Interviewer: The target is a DUF2188 domain-containing protein from Actinomycetes, possibly just one domain of it: MPGRPDPAGTSEGPAGGAAADAPWTWRYETADGHVTGHSETFDSQSDAETWLGTEFEDLLEHGVDKVTLLEGERVAYGMSLHES

The starting design is a 70-residue minibinder: SMSKAKRRLFIRYQIIKNMVKQGDYDEEAEEALRRMEEILNSEEDGDEEAEKRYEEGWRYADEVLRRRAQ

Computed backbone of the complex, before any changes:
């Protein structure tokens, strides 16, 4: 599957200019708002979005109803995997 | 419930819709949304022709997403 290396260990000191290091992830949620997991990390929003387009079927099979796109801790947006 | 092809199209529609909503779009993304809405709002009965349209729709949306990633 993807053979990309994990992000290198980055110092978490008070670095003010490293916004480009924030990983993109999907947070998995049930319709009731319970968080059930997170995706792997992605280097860009576009990579995360492309990944979702192929992986949403597995998420549905595992009981995920909604996903929230995060850049680090910032919420970019959320969407339901169901039409209603 | 939706067929698999229709759901694949619906998910891509939602992704591109959110891209446009965030102001990160171009004319290609807006055209893709219009095409996907037309297909999703069709009252087709889910026969083989409808399935082909869903598949063509999500393949097109994948191209839009891929071009944006570059």

How does it sit on the target?

Designer: Every structure and binding outcome here is computed, not measured. The binder lays its first helix against the target. Its Arg7, Arg8 and Ile11 gather around target Phe56, while its Ile11, Gln14 and Ile15 meet target Met79. Binder Phe10 rests against His82 and Glu83 in the target's terminal loop.

Interviewer: What happens with L65V, in the binder's third helix?

Designer: Leu65 has no lasting contact with the target. The swap is predicted to be damaging, and the mutant has no reliable placement. Valine suits helices less than leucine does, so the fold may suffer. The starting design stays.

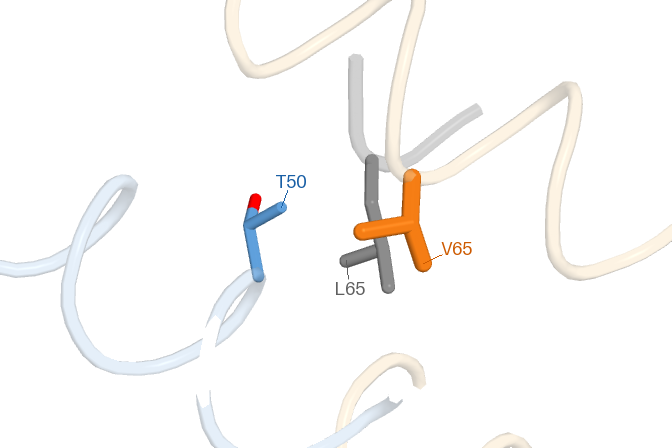
L65V near target Thr50, with the old side chain gray, the new one orange and target residues blue. Each close-up shows one of several predicted models, with close polar atoms joined by dashes; a bond that most other predictions lack is treated as absent in the text.

Interviewer: And R8K with F10W, in the first helix?

Designer: Binder Arg8 touches target Phe56 and forms a salt bridge with Glu57, while Phe10 lies against target His82 and Glu83. Predicted affinity increases, making this the best design so far. Lys8 keeps the Phe56 contact without the salt bridge, and Trp10 meets the same loop residues. Its larger ring may cover them better, though neither swap can be credited alone.

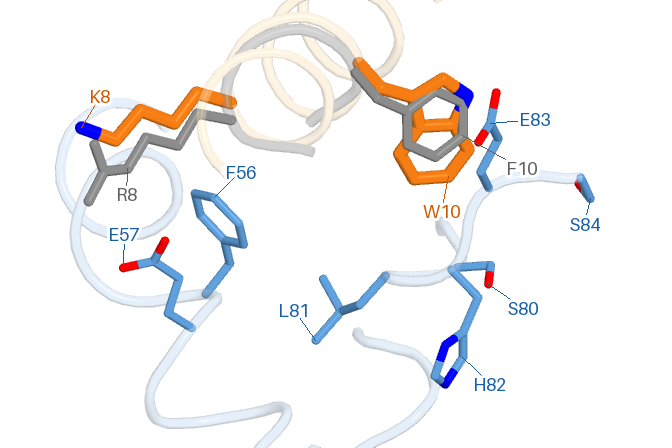
F10W and R8K, with target Phe56, Glu57, His82 and Glu83.

Interviewer: From there, what about K6V and W10N?

Designer: Binder Lys6 pairs its charge with target Glu83, which Trp10 touches along with His82. Computed binding goes down, so both swaps are dropped. Val6 touches Glu83 but cannot form a salt bridge, and Asn10 only grazes the loop. Lost charge pairing, lost ring surface or both could be responsible.

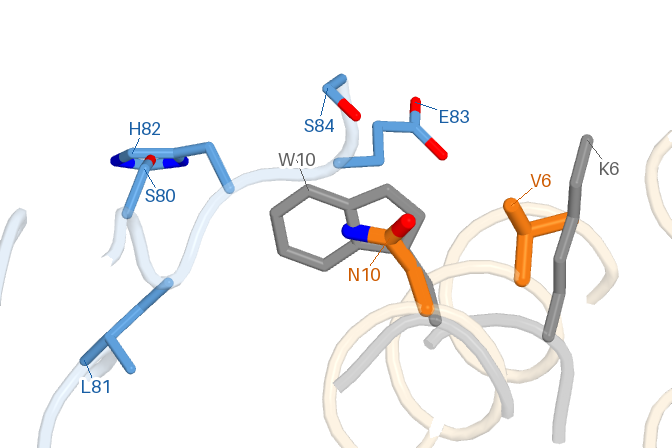
W10N and K6V beside target residues Ser80 through Ser84.

Interviewer: How does Q22M fare, further along that helix?

Designer: Binder Gln22 hydrogen-bonds to the backbone of target Ala76. The swap is predicted to be tolerated, with no real gain, and is not kept. Met22 lies against target Gln45, Ala76 and Tyr77, while binder Lys6 loses its salt bridge. The added packing may roughly offset the lost polar contacts.

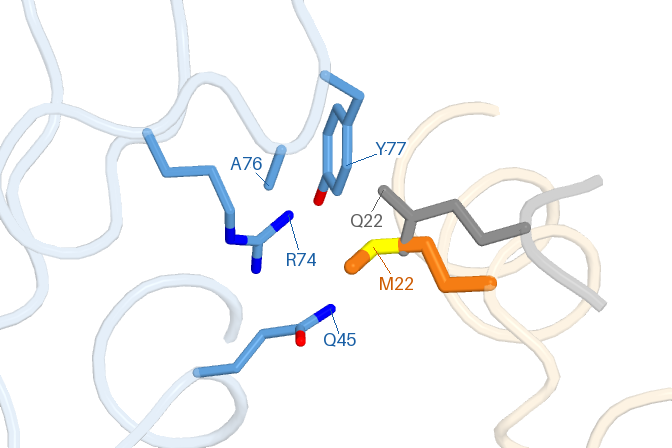
Q22M among target Gln45, Arg74, Ala76 and Tyr77.

Interviewer: What does I11A do?

Designer: Binder Ile11 nestles among target Phe56, Met79 and Leu81. Predicted affinity decreases sharply, and no dependable bound arrangement emerges. Alanine's single methyl group probably cannot fill this hydrophobic patch, so isoleucine stays.

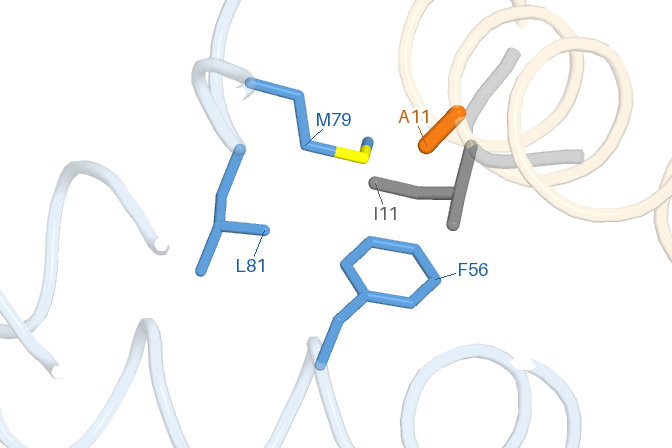
I11A with target Phe56, Met79 and Leu81.

Interviewer: And I15Y, one helical turn along?

Designer: Binder Ile15 contacts target Glu49, Leu52 and Met79. Tyrosine is predicted to be severely damaging and is not adopted. The mutant's position on the target becomes uncertain, perhaps because the long, rigid ring cannot fit where isoleucine sits.

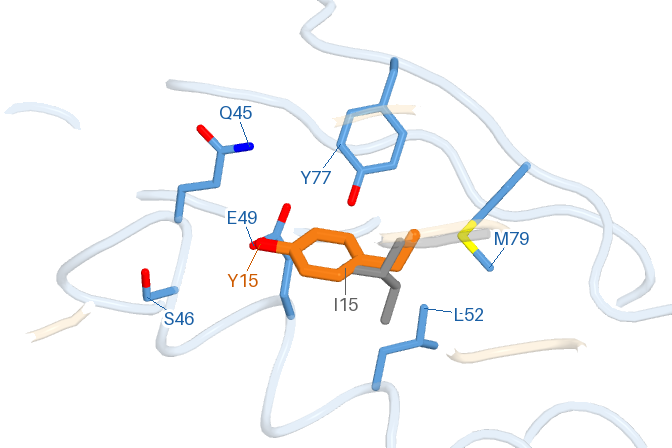
I15Y laid onto the earlier design's pose, with target Glu49, Leu52, Tyr77 and Met79.

Interviewer: What about R7I together with Q14M?

Designer: Binder Arg7 lies against target Phe56 and Leu60 and hydrogen-bonds to the Leu81 backbone. Binder Gln14 touches target Met79. Computed binding goes down steeply, leaving no trustworthy pose, and the pair is discarded. Branched isoleucine may fit poorly, or the glutamine amide may be missed, but the effects cannot be separated.

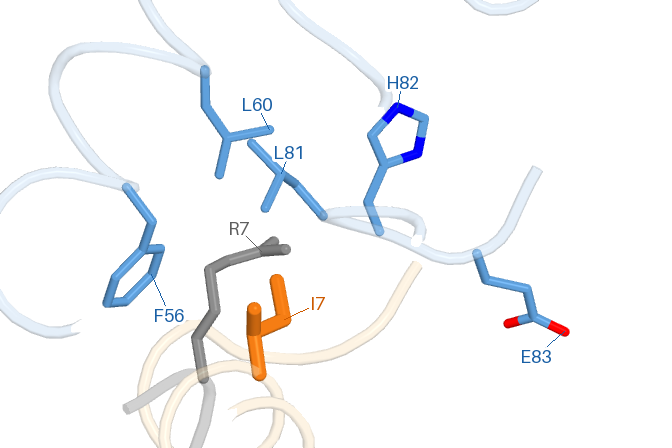
R7I with target Phe56, Leu60 and Leu81.

Interviewer: How does I11L turn out?

Designer: Binder Ile11 again starts between target Phe56, Met79 and Leu81. Leucine is predicted to diminish binding greatly, with no convincing placement, so Ile11 remains. The two residues are the same size but branch differently. Together with the alanine mutant, this suggests that the patch needs a particular shape as well as hydrophobic bulk.

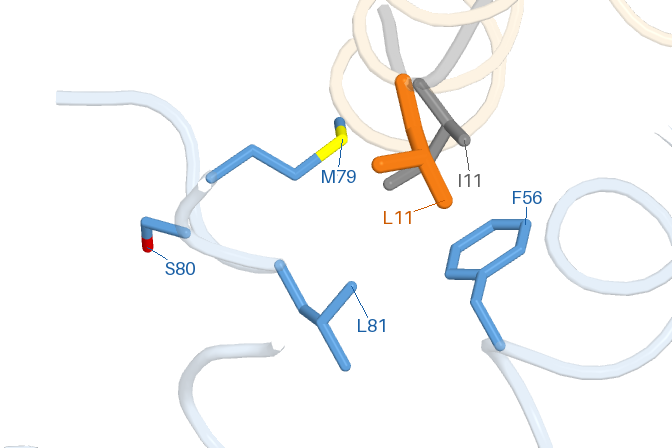
I11L with target Phe56, Met79, Ser80 and Leu81.

Interviewer: And W10Y?

Designer: Binder Trp10 rests on target His82 and Glu83. Predicted affinity is about unchanged, and the best design so far keeps tryptophan. Tyr10 touches the same pair, which suggests that either ring offers the loop enough flat surface.

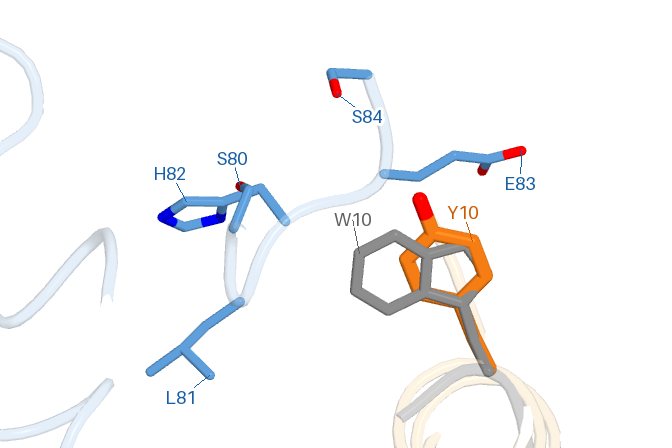
W10Y beside target residues Ser80 through Ser84.

Interviewer: What comes of M2H with R12Q?

Designer: Met2, in the binder's opening loop, touches target Glu83. Binder Arg12 lies against target Gly53 and hydrogen-bonds to its backbone. The pair is predicted to be damaging and is left behind. Neither new residue holds a target contact, and binder Lys6 loses its salt bridge. Glutamine may be too short to reach Gly53, though either swap could contribute.

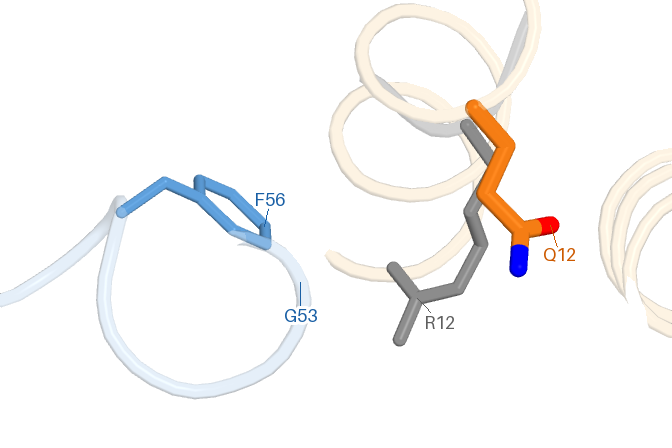
R12Q with target Gly53 and Phe56.

Interviewer: And K4D with A69G?

Designer: Lys4, in the binder's first helix, forms a salt bridge with target Glu57, while Ala69 in its tail brushes target Ser46. Computed binding holds roughly level, and neither swap is carried forward. Gly69 still brushes Ser46, but Asp4 puts a negative charge near Glu57. That would normally be unfavorable, so the contacts don't explain the tolerance.

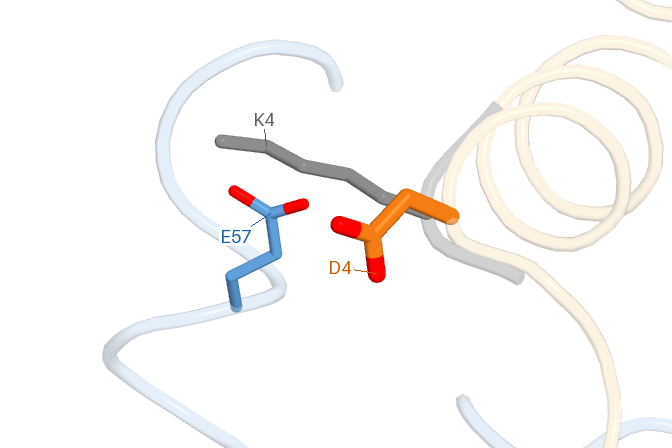
K4D beside target Glu57.

Interviewer: What does Q14Y do?

Designer: Binder Gln14 leans on target Met79. Predicted affinity decreases greatly, and the mutant cannot be placed with confidence. A bulky ring may crowd the target strand where a slimmer, flexible amide fits. Gln14 stays.

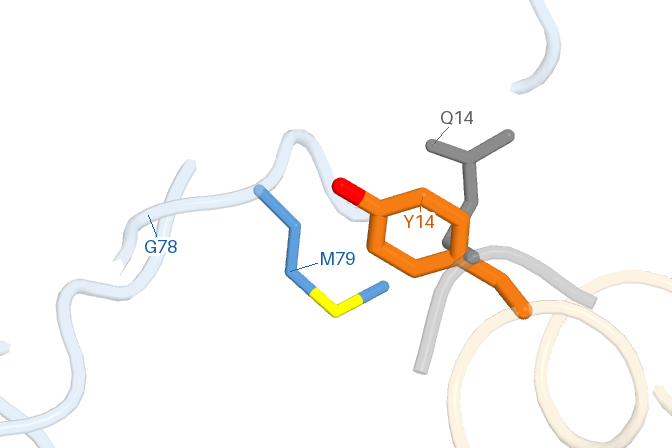
Q14Y with target Gly78 and Met79.

Interviewer: How about N18I, on the same helical face?

Designer: Binder Asn18 sits against target Tyr77. The swap is predicted to be strongly damaging and is dropped. Ile18 still touches Tyr77, so the contacts give no clear cause. A small polar side chain may suit this strand better than a branched hydrophobic one.

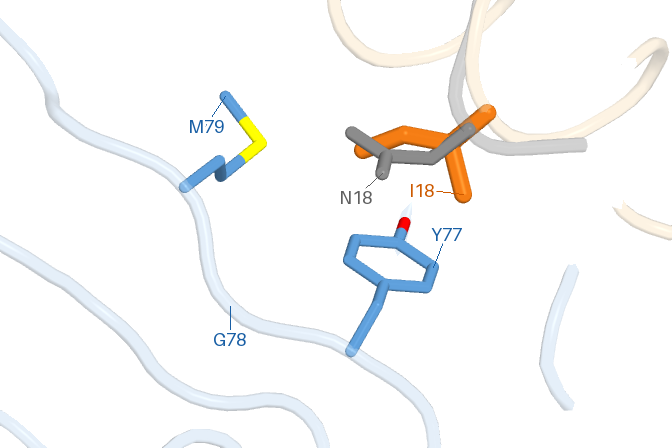
N18I with target Tyr77, Gly78 and Met79.

Interviewer: What happens with D26S and A69P, both in binder loops?

Designer: Asp26 has no persistent target contact, and Ala69 only skims target Ser46. The pair is predicted to be advantageous and joins the best design so far. Neither new residue holds onto the target, but contacts shift elsewhere. Binder Trp10 and Arg68 gain hydrogen bonds to the backbones of target Ser80 and Ser46, respectively. Binder Ile11 picks up target Leu52, while Ile15 leaves target Met79. Proline may steady the tail beside Arg68, though the serine could matter too.

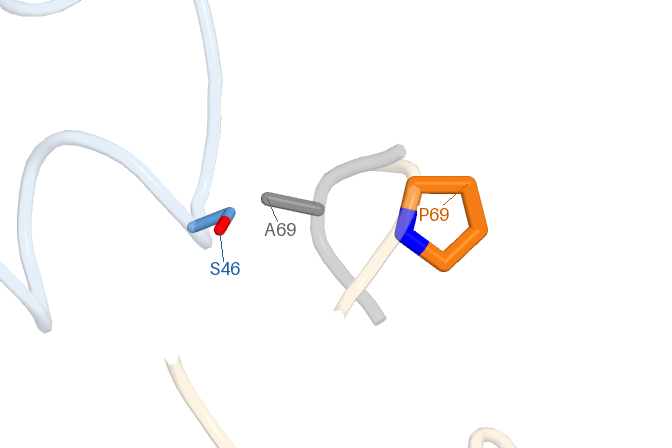
A69P near target Ser46.

Interviewer: And Q22E with L40Q?

Designer: Binder Gln22 now hydrogen-bonds to target Gln45, and Leu40, in the second helix, grazes target Glu83. Computed binding goes down, so neither is kept. Glu22 forms a salt bridge with target Arg74 and touches Ala76, while Gln40 makes no stable contact. Binder Ile15 regains target Met79, and Ile11 loses target Leu52. The new charge pair may not repay those shifts, or losing Leu40 may unsettle the binder.

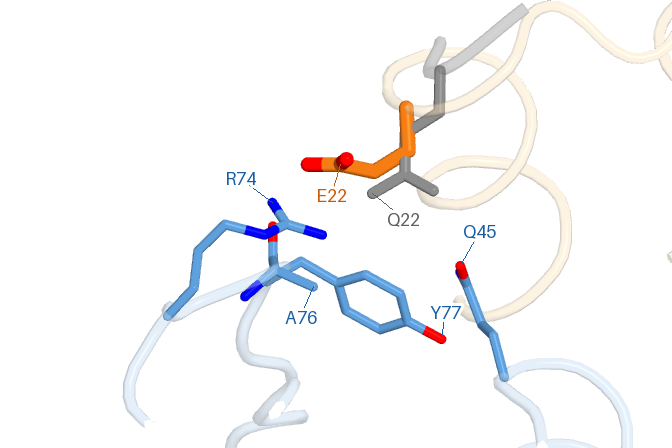
Q22E among target Gln45, Arg74, Ala76 and Tyr77.

Interviewer: What about K8G?

Designer: Binder Lys8 lies along target Phe56. Glycine is predicted to diminish binding, so lysine stays. Gly8 hardly reaches the ring, binder Lys6 stops packing against target Glu83, and the recently gained hydrogen bonds from Trp10 and Arg68 disappear. Removing the side chain probably costs both packing and helix stability.

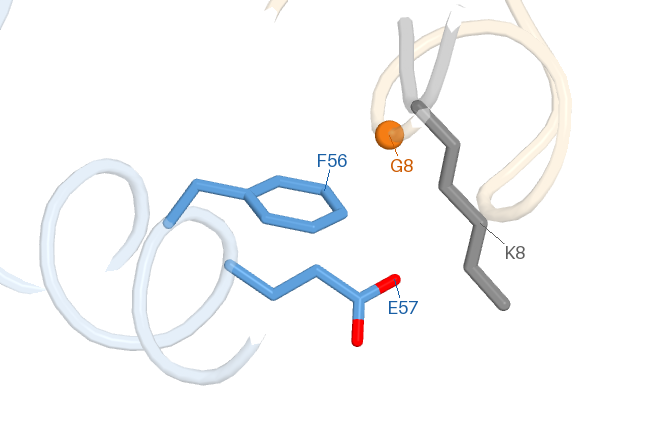
K8G with target Phe56 and Glu57.

Interviewer: How do W10R and I15V fare together?

Designer: Binder Trp10 covers target His82 and Glu83 and hydrogen-bonds to the Ser80 and His82 backbones. Binder Ile15 touches target Glu49. Predicted affinity decreases drastically, with no credible pose, and both swaps are set aside. Arginine lacks the broad ring and valine has less reach, so either could weaken the fit.

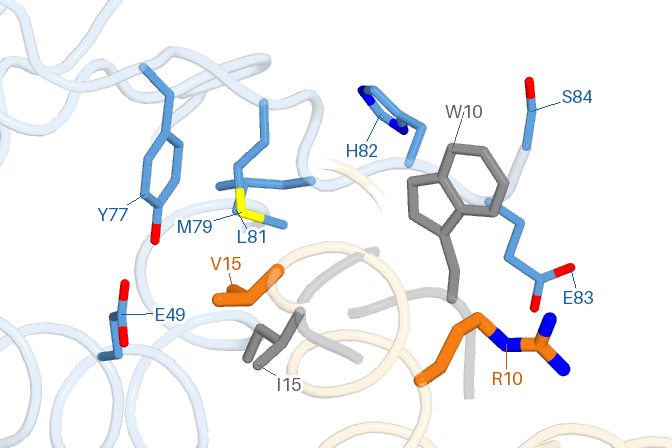
W10R and I15V, with target Glu49, Met79, His82 and Glu83.

Interviewer: And R7M?

Designer: Binder Arg7 now rests against target Phe56 and Leu60. Methionine is predicted to boost binding, and this mutant becomes the best design so far. Met7 touches only Phe56, and binder Lys6 loses its packing on target Glu83, so the contacts alone don't explain the gain. A flexible, uncharged chain may suit that aromatic surface. The earlier isoleucine here is also hydrophobic, but it is branched and comes paired with Q14M.

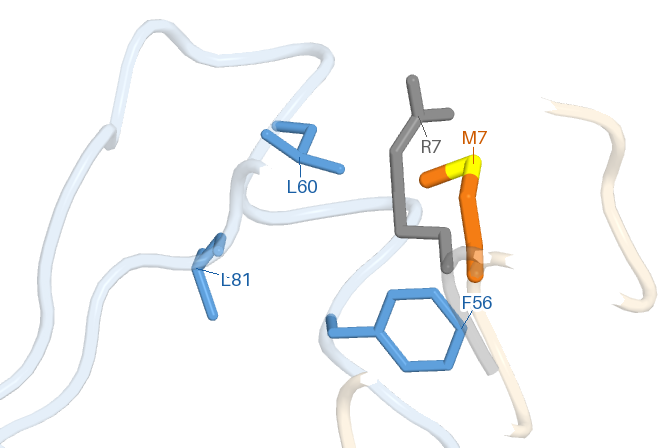
R7M with target Phe56, Leu60 and Leu81.

Interviewer: What about K4R with L65V?

Designer: Binder Lys4 touches target Glu57 and pairs with its charge, while Leu65 has no regular target contact. Computed binding goes down sharply, and the pair is not kept. Arg4 preserves both interactions, and Val65 grazes target Ser46 and Thr50. In the binder's tail, Gln70 gains packing on target Ser44, but Arg68 loses a hydrogen bond to target Ser46. Since L65V alone is predicted to damage the starting design, valine is the likelier cause, perhaps by disturbing the third helix.

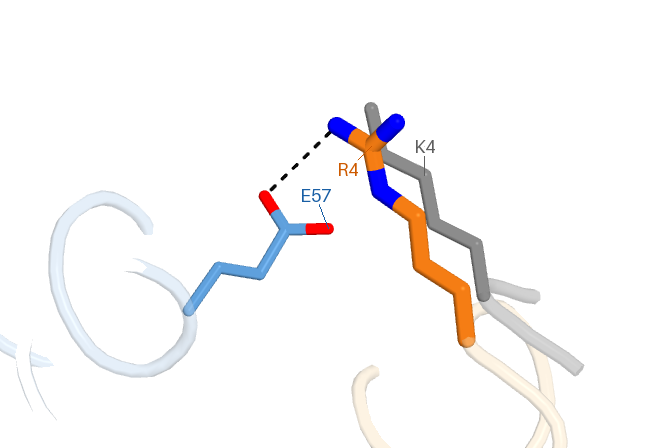
K4R beside target Glu57.

Interviewer: Which design comes out best overall?

Designer: The one carrying R7M, R8K, F10W, D26S and A69P. Its predicted binding is far better than the starting design's, and its interface is modelled with confidence. Its sequence is: SMSKAKMKLWIRYQIIKNMVKQGDYSEEAEEALRRMEEILNSEEDGDEEAEKRYEEGWRYADEVLRRRPQ

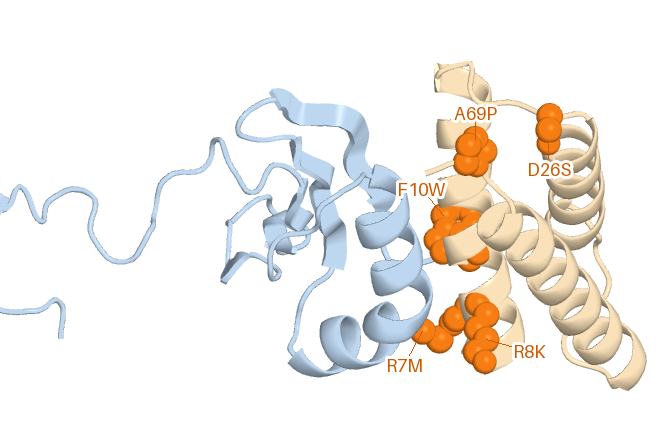
The whole final complex, with the target pale blue, the binder pale orange and side chains that differ from the start as orange spheres.

Interviewer: So what does this target want from a binder?

Designer: The predictions favor a helix fitted closely to the hydrophobic patch around target Phe56. That means isoleucine at binder position 11, supported by long, flexible side chains such as Met7 and Lys8. Position 10 favors tryptophan or tyrosine against target His82 and Glu83. Further along, binder Gln14 and Asn18 offer modest polar side chains to the strand bearing target Met79 and Tyr77, and Ile15 meets target Glu49.

Around that center, the favored design has polar links from binder Lys6 to target Glu83, Arg12 to target Gly53, Gln22 to target Gln45, and Arg68 to target Ser46 and Glu49. Binder Ser26 and Pro69 are favored as a pair, while positions 4 and 22 allow some change.

On the binder, the predictions argue against shrinking or reshaping Ile11, removing the ring at 10, and placing glycine at 8, tyrosine at 14 or 15, or isoleucine at 18. They also favor leucine over valine at 65, even though that leucine makes no lasting contact with the target.